# Side-chain substitutions in a minibinder against 2'-5' RNA ligase

The target is 2'-5' RNA ligase from Rhizobium.

Target sequence: MDHAPHMPYGISLKSLNATASPVLELWDKAAAFEETASMRALNYPPHLTLAVYQEIDLDQLAEALDRVFRTCPAVTLSFSSIGHFENEFLVLWGRPNNGEQLFQLHAQLHREIDPTHCHEHYRPGNWVPHCTIATKIPMAKSQAAIGWANRNRMRFPVTFDAADCVRFPPVEILREIRLPCPTGQQKAPPIIGGAVHAENGRH

Starting binder sequence: MSIRELMRRLMEFLERVRRRRRRGERFRFRIRDGGRSYDFTISAEEAEVILEFFFWSGHPYTPDSLIRFLERFLR

In silico complex, binder last:
Amino acid sequence: MDHAPHMPYGISLKSLNATASPVLELWDKAAAFEETASMRALNYPPHLTLAVYQEIDLDQLAEALDRVFRTCPAVTLSFSSIGHFENEFLVLWGRPNNGEQLFQLHAQLHREIDPTHCHEHYRPGNWVPHCTIATKIPMAKSQAAIGWANRNRMRFPVTFDAADCVRFPPVEILREIRLPCPTGQQKAPPIIGGAVHAENGRH
Amino acid sequence: MSIRELMRRLMEFLERVRRRRRRGERFRFRIRDGGRSYDFTISAEEAEVILEFFFWSGHPYTPDSLIRFLERFLR
């Protein structure tokens, strides 16, 4: 039997609406420090990963997604600055200021799936929620990139209006749940498969 | 050893393994940390997935958390 590596699965919040546009602009600007645009290359929208599982029952994963997110409203987060850290490459990320709802969703997820199944960095107590800006900045360009990051503020809210479970790499969306936006000024994204969702609700 | 140096050595190793054409061949990578020695045996297919995972999430690692990740991934 040809041994295939264990493919990680993730649960993410993602933004499928116009509030994601400033993040996409930051991705493009940060790509000036990279050989290839690391985040654009994912073919996946601006997102926050809540959990990663290296081995999981896919029915269990889908049920957990449903139980946590089926009645969940869209999550609007604000950020203040672009942070960084170094692995082999410099990584740039935004960390949310107002994560209370996000941490509640994270806790709910870990009640649905025992945290021992989750990658340790995503377990309660270890998780650093973030929206990634760049992952492949060579260390030779790190000082310039950090200077750029310090001059740029993420002073725009982003509304995360979908949750999914994915398998990666490459990103394959296994199941997606759209999160209704609260009433307000924000335009709703087009309804998947047509105009059947005239109300921001569930059935 | 610093996490940056460890990651650099690991990624260089993974890139070399990924370029090998013989299927089923496995290559050894050793980490020494805290007076302990950890050995990992890695195929080209596994190297591809590990490299792409590092660029997906952008997690900050320590030597310990990287070793634990590799131990769990390569079981």

All structures and changes in binding described here were computed, and none was checked by experiment.

## 1. F69Y

In the starting binder, F69 in helix 3 lay against the target's H119. Substituting tyrosine reduced predicted binding. The mutant could not be placed reliably on the target; the added hydroxyl may have been hard to accommodate at a contact made by a nonpolar ring.

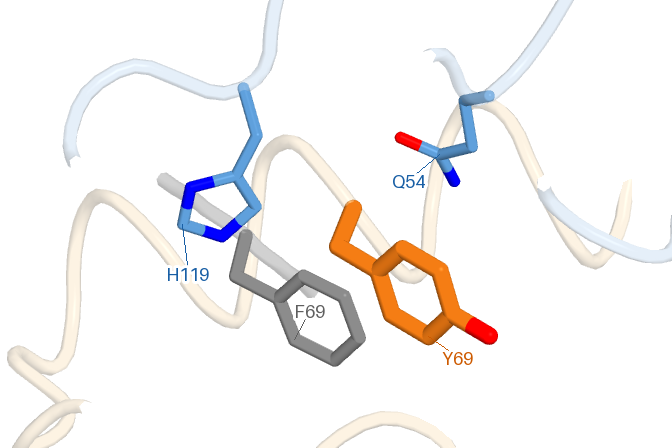
F69Y near the target's Q54 and H119, with the old side chain gray, the new one orange and target residues blue. These views use one predicted model apiece and draw its polar contacts as dashes; the text follows the consensus of the predictions, so the two can differ.

## 2. I3M

The binder's I3, in helix 1, had no consistent contact with the target. With methionine there, the mutant was a poorer predicted binder. Its position on the target was uncertain, and the contacts offer no explanation.

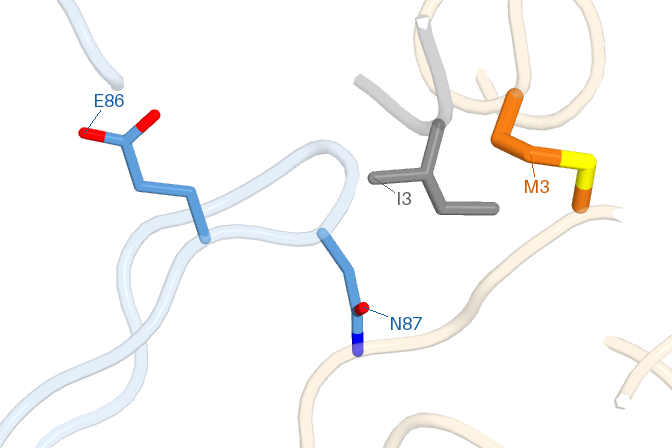
I3M overlaid on the earlier pose, near the target's E86 and N87.

## 3. F53V

F53, in binder helix 2, touched the target's P8, V52, H119 and F168. Replacing it with valine improved predicted binding, and this mutant became the best design so far.

V53 retained P8 and F168. The binder's Y61 now touched and hydrogen-bonded to target H119, while binder W56 gained a hydrogen bond to target T49 and lost contact with H47. The smaller hydrophobic side chain probably left room for its neighbors to settle differently.

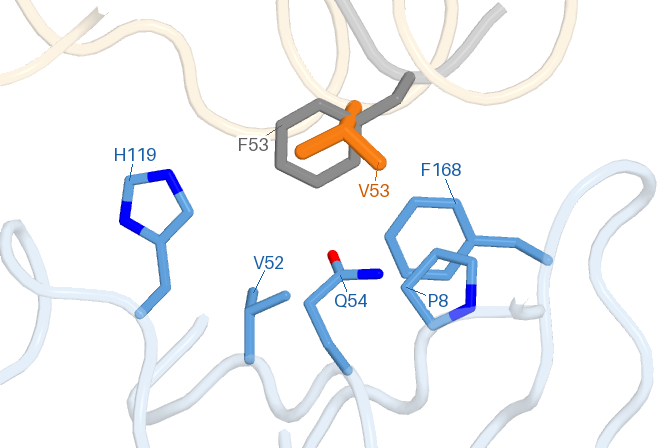
F53V among the target's P8, V52, Q54, H119 and F168.

## 4. Y61Q

Y61, in the binder loop between helices 2 and 3, rested against the target's H119 and H121 and hydrogen-bonded to H119. Glutamine in its place greatly reduced predicted binding. No dependable arrangement of the complex emerged. Glutamine can form hydrogen bonds, but it presumably could not replace a broad aromatic ring against the histidines.

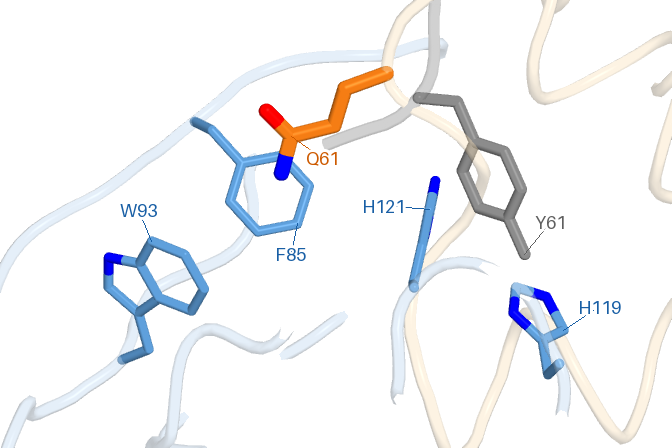
Y61Q overlaid on the earlier pose, near the target's F85, W93, H119 and H121.

## 5. R4H

R4, in binder helix 1, formed a salt bridge with the target's E86. The histidine mutant was a much poorer predicted binder, and its placement was unreliable. Histidine is shorter than arginine and mostly uncharged at neutral pH, so it probably could not sustain the ion pair.

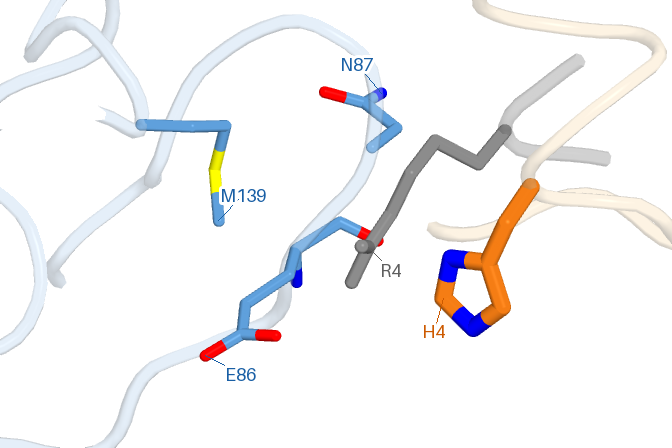
R4H near the target's E86, N87 and M139.

## 6. H59R

The binder's loop residue H59 touched target H121 and V128 and hydrogen-bonded to the V128 backbone. Arginine improved predicted binding by a large margin, and H59R joined F53V in the best design so far.

R59 stayed against H121 but hydrogen-bonded to the backbone of target N126 instead. Binder helix 1 also gained contacts with target N87 and E88, although binder W56 lost its hydrogen bond to T49. Arginine's reach and its guanidinium group, a good donor to backbone carbonyls, likely suited this target loop.

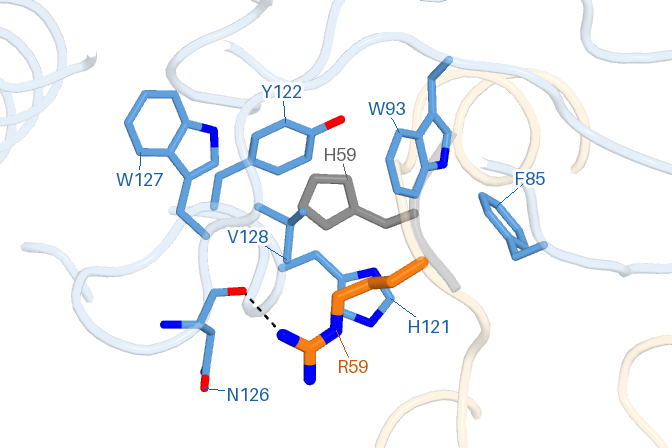
H59R near the target's H121, N126, W127 and V128.

## 7. Y61I

Isoleucine was substituted for binder Y61, which still lay against target H119 and H121 and hydrogen-bonded to H119. Predicted binding was sharply reduced, and the model gave no trustworthy complex. Since neither polar glutamine nor hydrophobic isoleucine served here, the site seems to need tyrosine's ring, perhaps together with its hydroxyl.

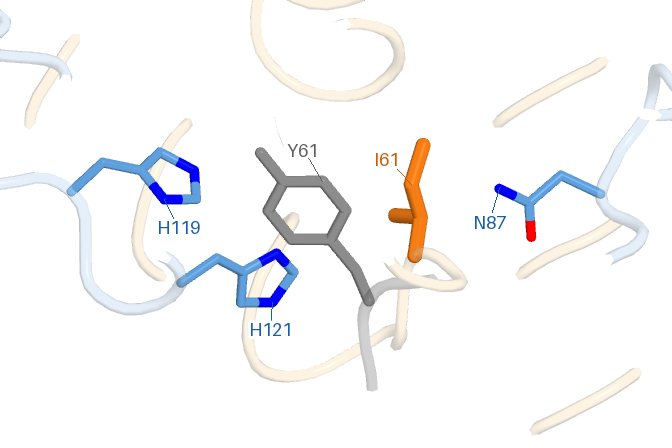
Y61I overlaid on the earlier pose, near the target's N87, H119 and H121.

## 8. V49L

V49, in binder helix 2, touched the target's P8 and P169. Leucine made the design a far poorer predicted binder. The binder shifted on the target, L49 found no lasting partner, and helix 1 lost contacts with target N87 and E88. Leucine's bulky, forked end may have fitted badly beside the prolines.

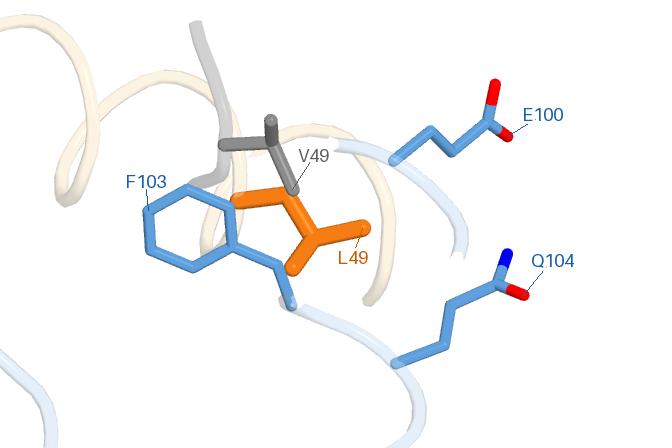
V49L, with the old binder overlaid on the new pose, near the target's E100, F103 and Q104.

## 9. V49Q

The same binder valine, against target P8 and P169, was next replaced with glutamine. Predicted binding improved, and the best design so far now carried F53V, H59R and V49Q.

Q49 kept both proline contacts. Binder E48 reached target P169, and binder W56 touched target L42 and regained its hydrogen bond to T49, though helix 1 lost contacts with N87 and E88. Length alone was therefore unlikely to have been leucine's problem. Glutamine's slimmer chain may lie along the prolines while its amide remains exposed to water.

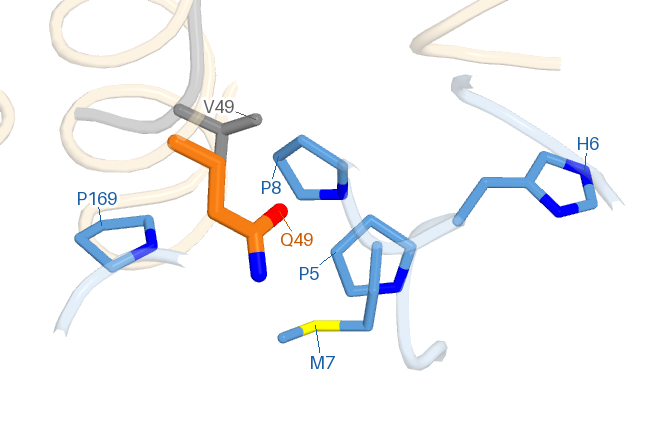
V49Q near the target's P5, H6, M7, P8 and P169.

## 10. S57M

S57, at the end of binder helix 2, hydrogen-bonded to the target's H121. Methionine there strongly reduced predicted binding.

M57 touched target V52, H119 and Y122 but lacked the hydrogen bond. Binder E52 gained a salt bridge to target K136, while binder E48, Q49 and E52 lost contacts with P169, P8 and F168, respectively. The larger side chain probably disturbed the seating of helix 2, outweighing its new contacts.

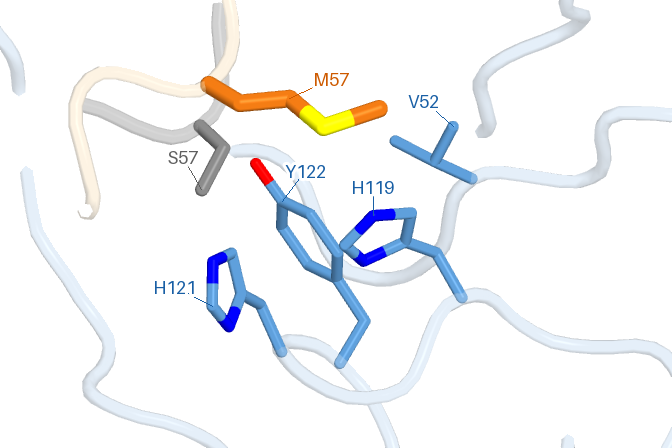
S57M among the target's V52, H119, H121 and Y122.

## 11. F55L

F55, in binder helix 2, lay against the target's F89 and K136. The leucine mutant was a much poorer predicted binder.

L55 touched target T135 instead. Binder W56 lost contact with target V166, and binder E52 with F168, although some contacts formed elsewhere. An aromatic ring can meet both another ring and the hydrocarbon stretch of a lysine; leucine was apparently too small or the wrong shape to do so.

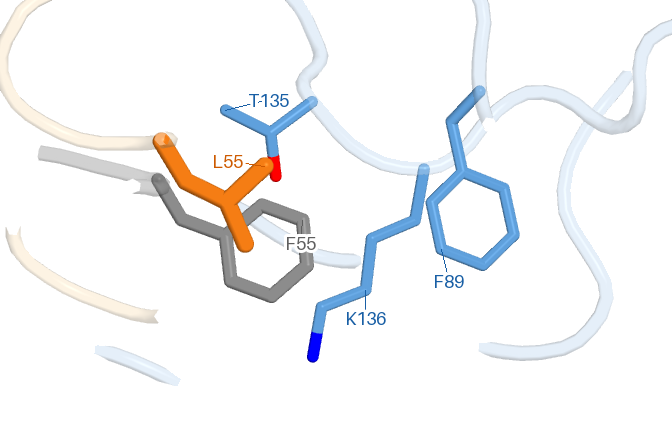
F55L near the target's F89, T135 and K136.

## 12. P60E

The binder's loop residue P60 touched target F85 and N87, and its backbone hydrogen-bonded to H121. With glutamate substituted, predicted binding was greatly reduced, and the binder's location became uncertain. Proline restricts the backbone, so its removal may have loosened the loop, besides putting a charge beside a phenylalanine.

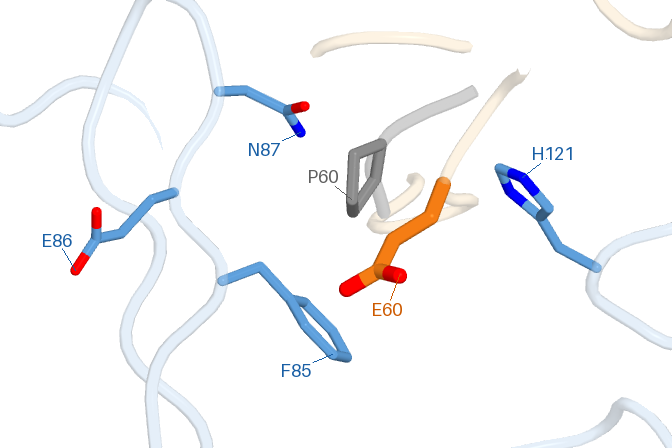
P60E overlaid on the earlier pose, near the target's F85, E86, N87 and H121.

## 13. S57N

Asparagine replaced binder S57, the hydrogen-bond partner of target H121. This mutant was a far poorer predicted binder and could not be positioned with confidence. Asparagine is polar but, like methionine, larger than serine. Together, these substitutions suggest a tight site where polarity alone is insufficient.

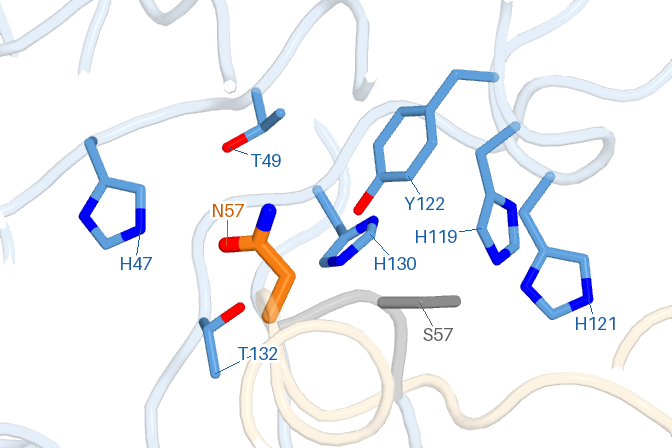
S57N overlaid on the earlier pose, near the target's H47, T49, H121, Y122 and H130.

## 14. F54L

F54, in binder helix 2, made no sustained contact with the target. Leucine left predicted binding essentially unchanged, and the substitution was not carried forward.

L54 also stayed clear of the target, which probably explains the tolerance. Binder W56 lost contacts with target L42 and V166 and its hydrogen bond to T49, but gained a backbone hydrogen bond to H130. Individual contacts could thus change with little net effect.

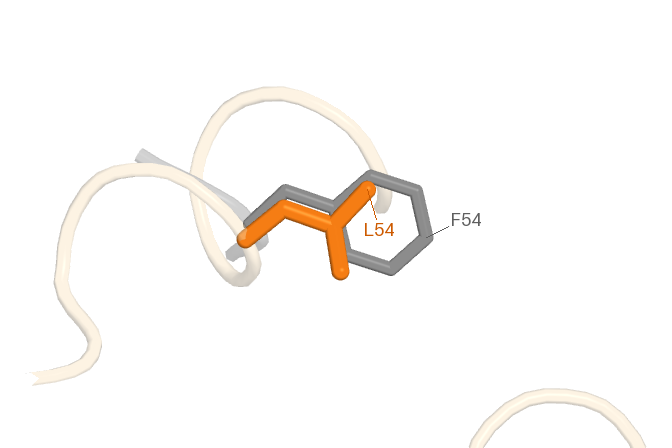
F54L, with no target residue close enough to be drawn.

## 15. R59K

By now, binder R59 touched target F85, H121 and V128, and hydrogen-bonded to N126 and to the backbones of H121 and N126. Changing it to lysine sharply reduced predicted binding and left the arrangement of the complex in doubt. Lysine preserved the charge, so arginine's advantage probably came from its flat guanidinium group, which can donate hydrogen bonds over a wider span.

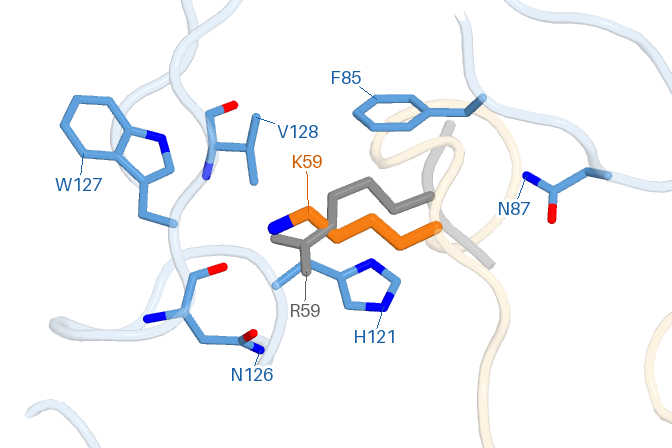
R59K overlaid on the earlier pose, near the target's F85, H121, N126 and V128.

## 16. P60H

Histidine replaced binder P60, which sat against target F85 and N87 with a backbone hydrogen bond to H121. The result was a much poorer predicted binder, with no reliable placement. As both histidine and glutamate fared badly, negative charge was unlikely to be the whole problem. Proline's compact shape and backbone constraint offer a likelier explanation.

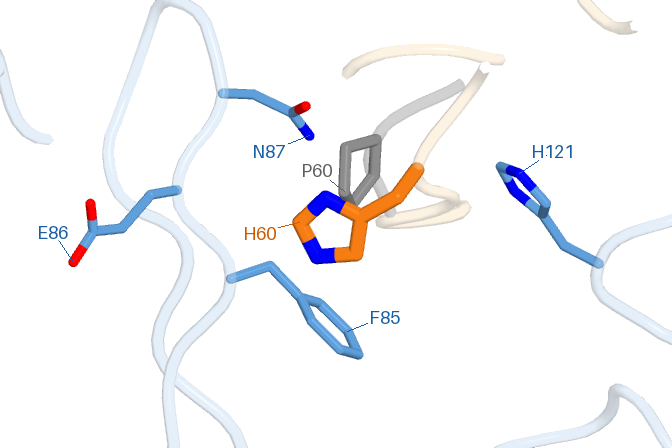
P60H overlaid on the earlier pose, near the target's F85, E86, N87 and H121.

## What the predictions favor against this target

The best design overall combined V49Q, F53V and H59R. It was a far better predicted binder than the starting design, with a confidently modelled interface.

Final binder sequence: MSIRELMRRLMEFLERVRRRRRRGERFRFRIRDGGRSYDFTISAEEAEQILEVFFWSGRPYTPDSLIRFLERFLR

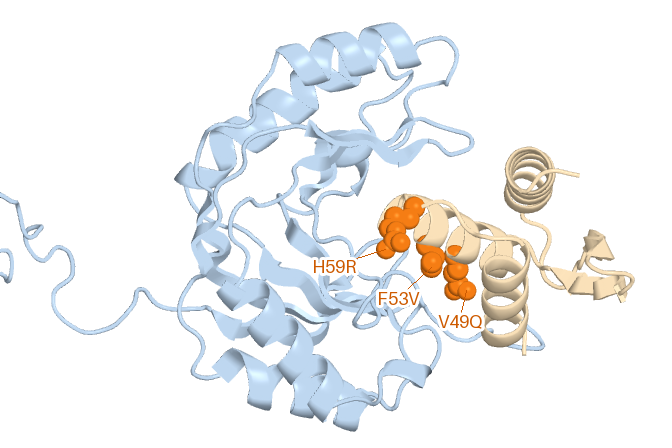
The whole final complex, with the target pale blue, the binder pale orange and the side chains that differ from the start as orange spheres.

Along binder helix 2, the predictions favor glutamine at 49 against target P8 and P169, a small hydrophobic residue at 53 against P8 and F168, and an aromatic ring at 55 against F89 and K136. Binder W56 lay among target L42, Y44, T49, V166, F168 and V171 and appears central, although it was never substituted.

Around target H121, they favor a small serine at binder position 57, arginine at 59 reaching target N126, proline at 60 against F85, and tyrosine at 61 against H119. On the flanking helices, they favor a long cationic side chain at binder position 4 for target E86, and phenylalanine over tyrosine at 69.

The predictions argue against leucine at binder position 49, larger side chains at 57, and losing the rings at 55, 60 or 61. They also warn against assuming that similar residues are interchangeable, as with lysine for arginine at 59, or that a position without target contacts is free to change: 54 tolerated leucine, but methionine at 3 reduced predicted binding.